Engineer: The target is a helix-turn-helix transcriptional regulator from Actinomycetes: MEQRPDNRADIRDFLASRRAKITPEEVGLPSGGRRRVPGLRREEVAVLAGVSTEWYTRLEKGHISGVSEEVVEAVARALRLNEEERTYLFDLARAARPAHRAPAPRARADDRGGR

The starting binder is a nanobody, numbered sequentially along its chain: QVQLQESGGGLVQAGGSLTLSCAVSGLTSSITTMGWFRQAPGKEREFVAAINWSGSFTYYTDSVKGRFTISRDNAKNTVFLQMNSLKPEDTAVYYCAAWAIDPSSSSRGGYLIAYWGQGTQVTVSS

Analyst: Every structure and effect reported here comes from a computed prediction of the interface, not from measurement.

Engineer: The first mutant changes the binder's serine 104 to glycine, at a CDR3 position with no stable target contact. How does that alter the predicted interaction?

Analyst: It is diminished, and no reliable pose emerges. Glycine may loosen the loop, but the contacts offer no explanation. The starting design remains the baseline.

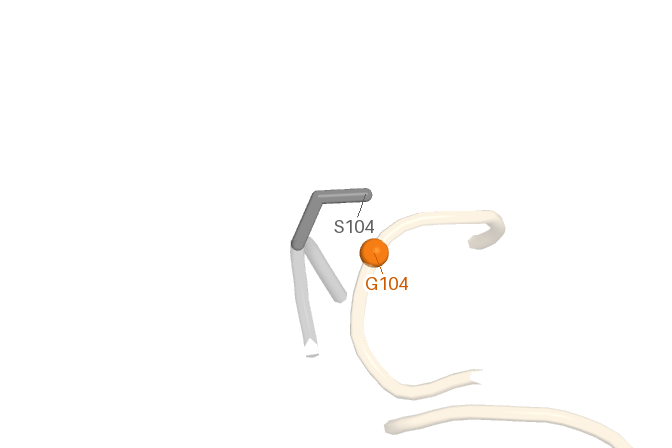
Serine 104 to glycine, with no target residue near enough to draw; close-ups show old side chains gray, new ones orange and target residues blue. These views use one predicted model apiece and draw its polar contacts as dashes; the text counts only contacts that most of the models share.

Engineer: Take tryptophan 99 to glutamine with alanine 114 to lysine, both in CDR3. Trp99 hydrogen-bonds to the target's Val27 backbone and rests against its Leu29 and Leu48, while Ala114 meets its Gly28. Would the predictions favor keeping these?

Analyst: No, predicted binding declines sharply, leaving no dependable pose. Losing a large hydrophobic ring or crowding Gly28 with lysine could each be responsible.

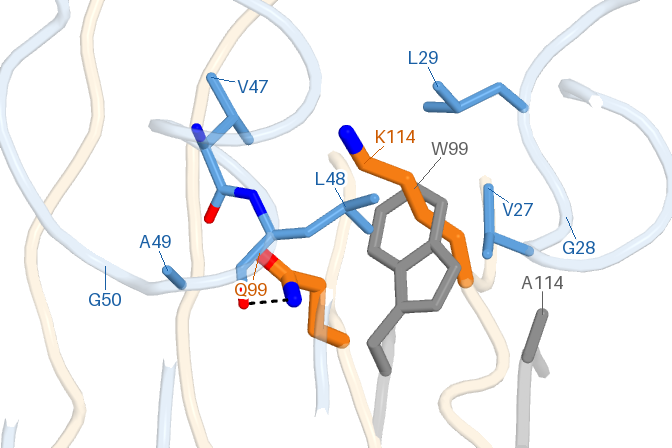
Tryptophan 99 to glutamine and alanine 114 to lysine, with the target's Val27, Gly28, Leu29 and Leu48.

Engineer: In CDR3, Gly109 just grazes the target's Glu73, Arg77 and Arg86. Is the modelled binder worse after changing glycine 109 to serine?

Analyst: No, it is predicted to bind better and becomes the baseline. Ser109 makes no persistent contact, so the reason is unclear; it may restrain the loop.

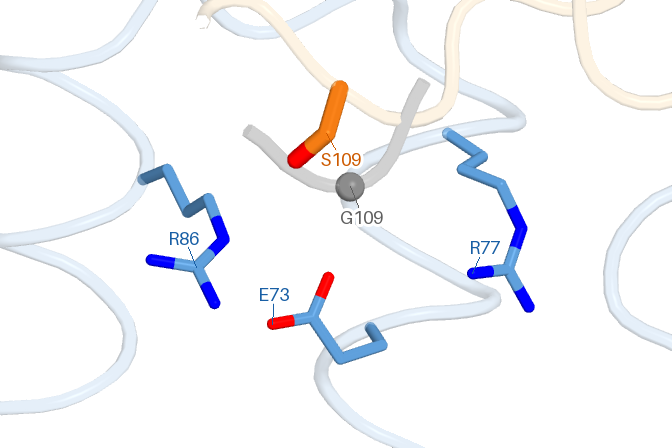
Glycine 109 to serine, with the target's Glu73, Arg77 and Arg86.

Engineer: Ser56 in CDR2 has no regular partner on the target. My colleague expects serine 56 to isoleucine to bind more poorly than the baseline. Is that so?

Analyst: No, predicted binding is comparable, and the baseline stands. The binder's Leu112 picks up contact with the target's Leu48, but Ile56 finds no partner, so its hydrophobic bulk probably goes unused.

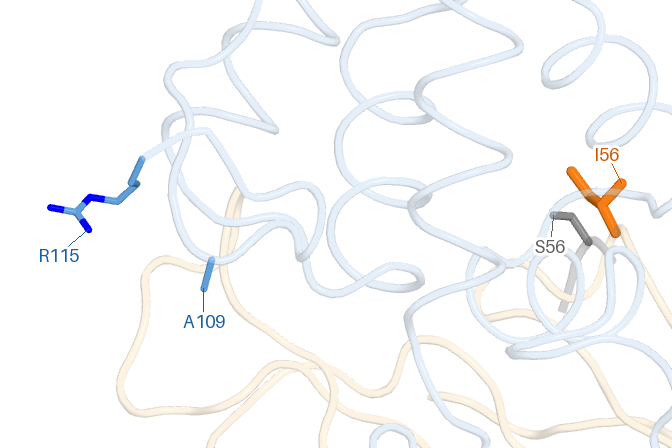
Serine 56 to isoleucine, with the target's Ala109 and Arg115.

Engineer: In CDR3, Tyr111 lies against the target's Arg80, and Leu112 against its Arg77. Does tyrosine 111 to phenylalanine with leucine 112 to proline weaken or strengthen predicted binding?

Analyst: It weakens it greatly, and the pose becomes uncertain. Proline could distort the loop and remove leucine's packing, though the lost tyrosine hydroxyl may also matter.

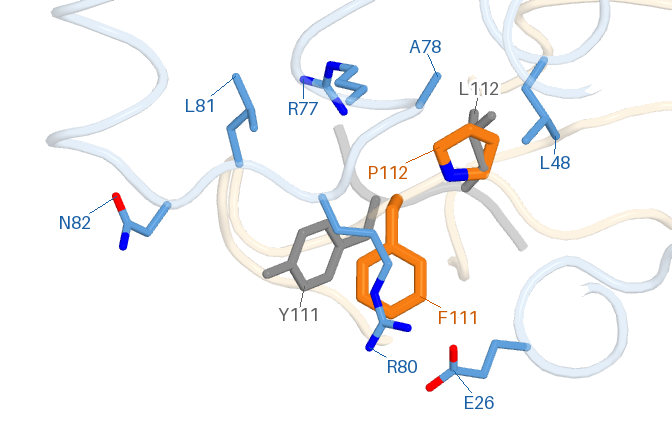
Tyrosine 111 to phenylalanine and leucine 112 to proline, with the target's Leu48, Arg77 and Arg80.

Engineer: Consider serine 56 to glutamine with tryptophan 99 to threonine. Ser56 holds nothing, while Trp99 engages the target's Val27, Leu29 and Leu48. What happens to the computed interaction?

Analyst: It is greatly diminished, and the pose shifts. Gln56 makes no stable contact, and Thr99 keeps only Leu48. The binder's Phe37 leaves the target's Leu29 and Pro30 for Val47. The binder's Glu44 leaves Gly32 and nears the target's like-charged Glu43, while the binder's Asp102 gains a salt bridge to Arg80. I suspect the missing ring, although this pair cannot isolate it.

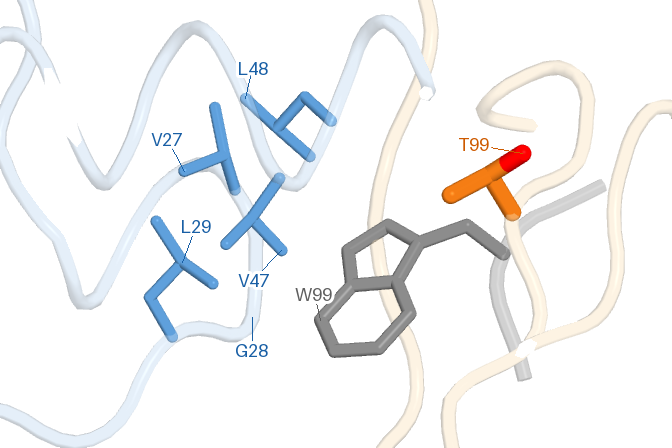
Tryptophan 99 to threonine, with the target's Val27, Leu29 and Leu48.

Engineer: Tyr59 in CDR2 sits against the target's Val47, and Ala114 against its Gly28. Would tyrosine 59 to histidine with alanine 114 to tyrosine be worth adopting?

Analyst: No, predicted binding falls steeply, with no trustworthy pose. Histidine may cover the valine less well, or tyrosine may be too bulky beside Gly28.

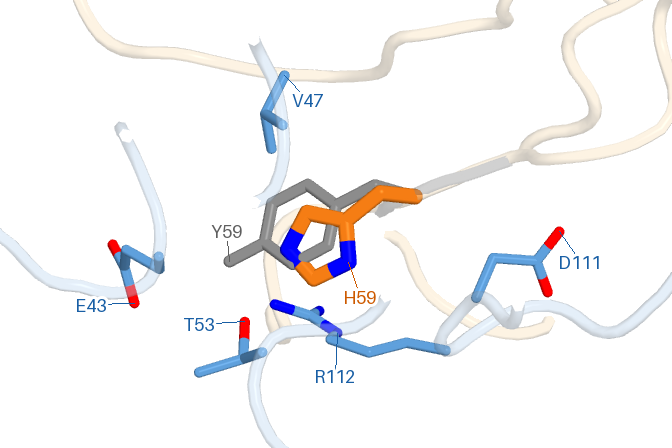
Tyrosine 59 to histidine, laid onto the earlier design's pose, with the target's Glu43, Val47 and Thr53.

Engineer: Ser107 in CDR3 makes no lasting target contact. Does serine 107 to arginine give a worse predicted binder than the baseline?

Analyst: No, it is expected to bind about the same, and is not carried forward. Arg107 forms no stable contact, so its charge apparently adds little. In the framework, the binder's Phe47 gains contact with the target's Glu44, while the binder's own Glu44 loses the target's Gly32.

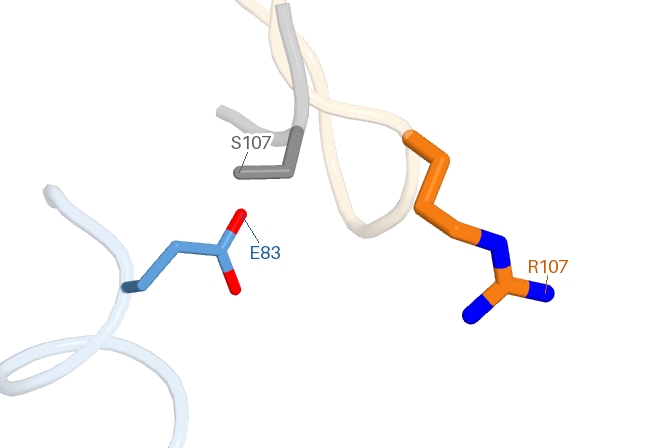
Serine 107 to arginine, with the target's Glu83.

Engineer: Thr33 in CDR1 brushes the target's Val47 and Leu48, and Arg108 in CDR3 brushes its Glu83. My colleague expects poorer binding from threonine 33 to tyrosine with arginine 108 to tyrosine. Do the predictions agree?

Analyst: Yes, predicted binding is far poorer, and no clear pose remains. A ring may not fit at position 33, or losing the positive charge near Glu83 may hurt. Neither replacement can be singled out.

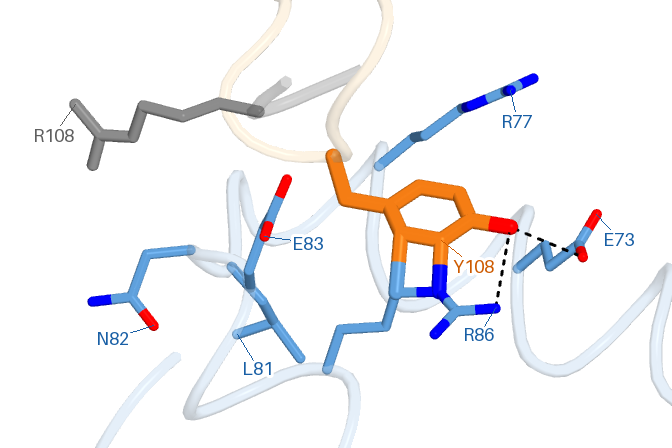
Arginine 108 to tyrosine, with the target's Glu83 and Arg86.

Engineer: Phe57 in CDR2 covers the target's Gly50, Val51 and Ser52. Does phenylalanine 57 to isoleucine weaken or strengthen modelled binding?

Analyst: Neither; the prediction is steady, so the baseline keeps phenylalanine. Ile57 loses Gly50 but retains Val51 and Ser52, suggesting that a smaller hydrophobic side chain suffices.

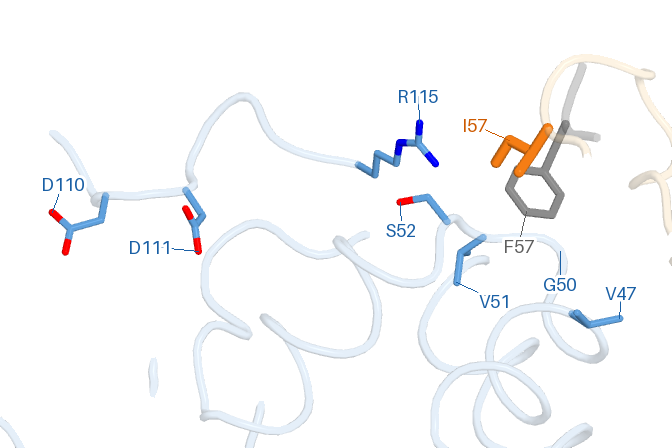
Phenylalanine 57 to isoleucine, with the target's Gly50, Val51 and Ser52.

Engineer: Ser29 in CDR1 has no consistent target contact. How does serine 29 to glycine affect the predicted interaction?

Analyst: It is diminished. Gly29 has no partner either, so the contacts leave this unexplained. Added loop flexibility is one possibility.

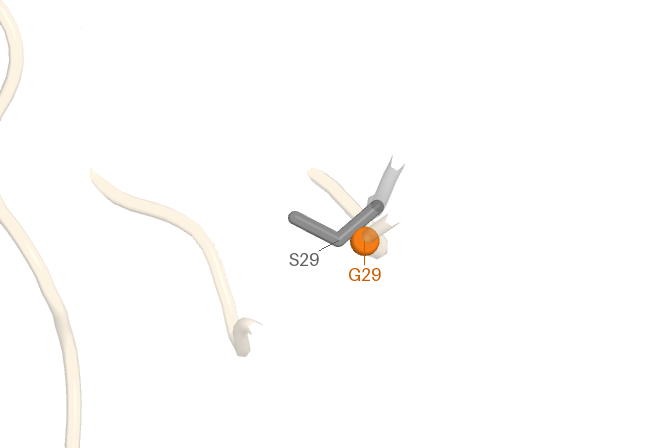
Serine 29 to glycine, with no target residue near enough to draw.

Engineer: What about tryptophan 99 to asparagine alone, where the ring meets the target's Val27, Leu29 and Leu48? Is that worth keeping?

Analyst: No, predicted binding drops drastically, and the binder has no settled pose. This isolates position 99. As with glutamine and threonine, a smaller polar side chain probably cannot span both leucines and reach the Val27 backbone.

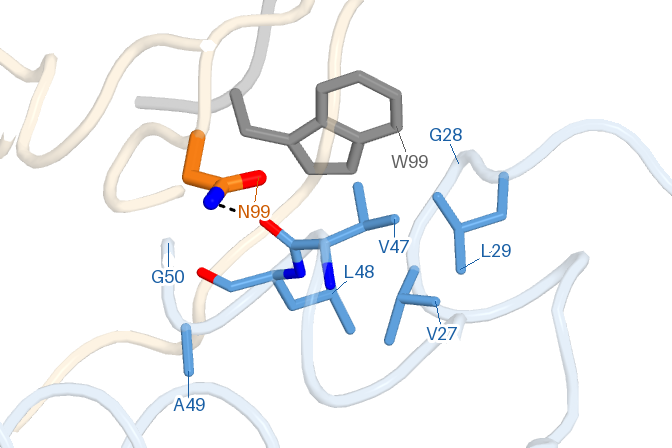
Tryptophan 99 to asparagine, with the target's Val27, Leu29 and Leu48.

Engineer: Ile101 in CDR3 leans on the target's Arg77. Is the modelled binder worse after changing isoleucine 101 to glutamate?

Analyst: Yes, it is predicted to bind far worse, without a credible pose. A salt bridge might seem attractive, but arginine also has a hydrocarbon stem. Isoleucine probably supplies nonpolar packing that glutamate cannot.

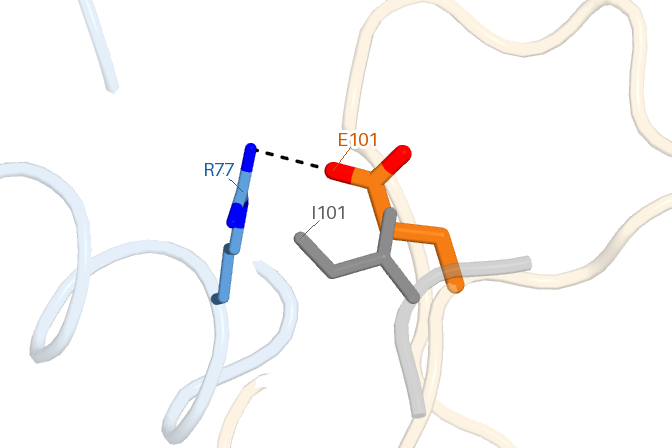
Isoleucine 101 to glutamate, with the target's Arg77.

Engineer: Take phenylalanine 57 to isoleucine with serine 106 to glycine. Phe57 covers the target's Gly50, Val51 and Ser52, while Ser106 in CDR3 has no stable contact. Is poorer binding predicted, as my colleague suspects?

Analyst: No, it is predicted to bind more strongly, and both replacements enter the baseline. Ile57 keeps only Val51, and Gly106 skims the target's Glu83. The binder's Ser107 now hydrogen-bonds to the target's Leu81 backbone, and its Ser109 to Glu73 and Arg86. Since Ile57 alone changes little, glycine may let CDR3 settle against the target, though it may need Ile57 alongside it.

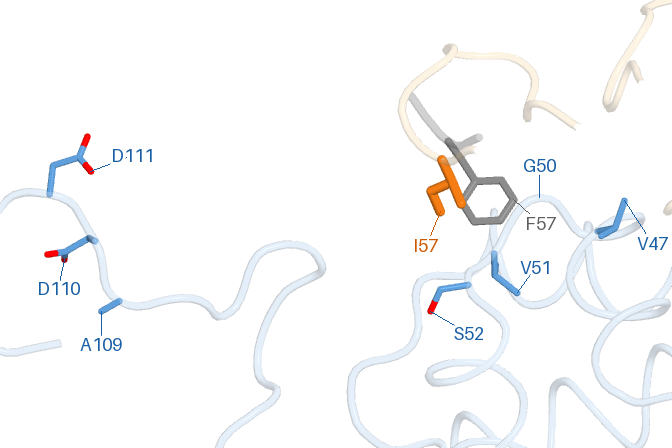
Phenylalanine 57 to isoleucine, with the target's Gly50, Val51 and Ser52.

Engineer: Ile31 in CDR1 has no steady hold on the target. Does isoleucine 31 to valine weaken or strengthen predicted binding?

Analyst: It weakens it greatly. Val31 also lacks a partner, so the contacts give no reason. Isoleucine may support the loop from within.

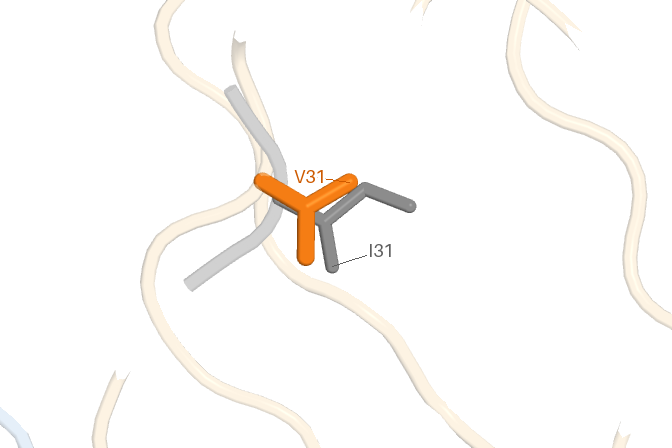
Isoleucine 31 to valine, with no target residue near enough to draw.

Engineer: Which design is best overall?

Analyst: The one carrying Ile57, Gly106 and Ser109, predicted to bind far better than the start, with a confidently modelled interface: QVQLQESGGGLVQAGGSLTLSCAVSGLTSSITTMGWFRQAPGKEREFVAAINWSGSITYYTDSVKGRFTISRDNAKNTVFLQMNSLKPEDTAVYYCAAWAIDPSSGSRSGYLIAYWGQGTQVTVSS

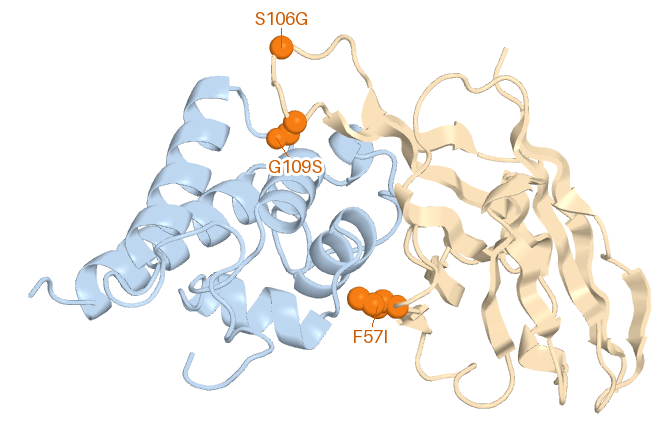
The final complex, with the target pale blue, the binder pale orange and side chains that differ from the start as orange spheres.

Engineer: What does this target want from a binder?

Analyst: The predictions favor tryptophan at binder position 99, spanning the target's Leu29 and Leu48 and bonding to its Val27 backbone, and nonpolar isoleucine at 101 against Arg77. Either phenylalanine or isoleucine suits position 57 beside Val51. Glycine at 106 and serine at 109 accompany a CDR3 that hydrogen-bonds to the target's Glu73, Leu81 and Arg86.

The binder's Thr33, Asn52 and Tyr59 bond to the target's backbone between Ala46 and Val51, while its framework Phe37, Arg45 and Trp116 gather around the target's Pro30. The binder's Thr33, Tyr59, Arg108, Tyr111, Leu112 and Ala114 seem worth retaining, though that evidence comes only from paired replacements.

The predictions disfavor smaller polar residues at 99, glutamate at 101, glycine at 29 or 104, and valine at 31. Those last three positions suggest that a residue can matter without any steady target contact.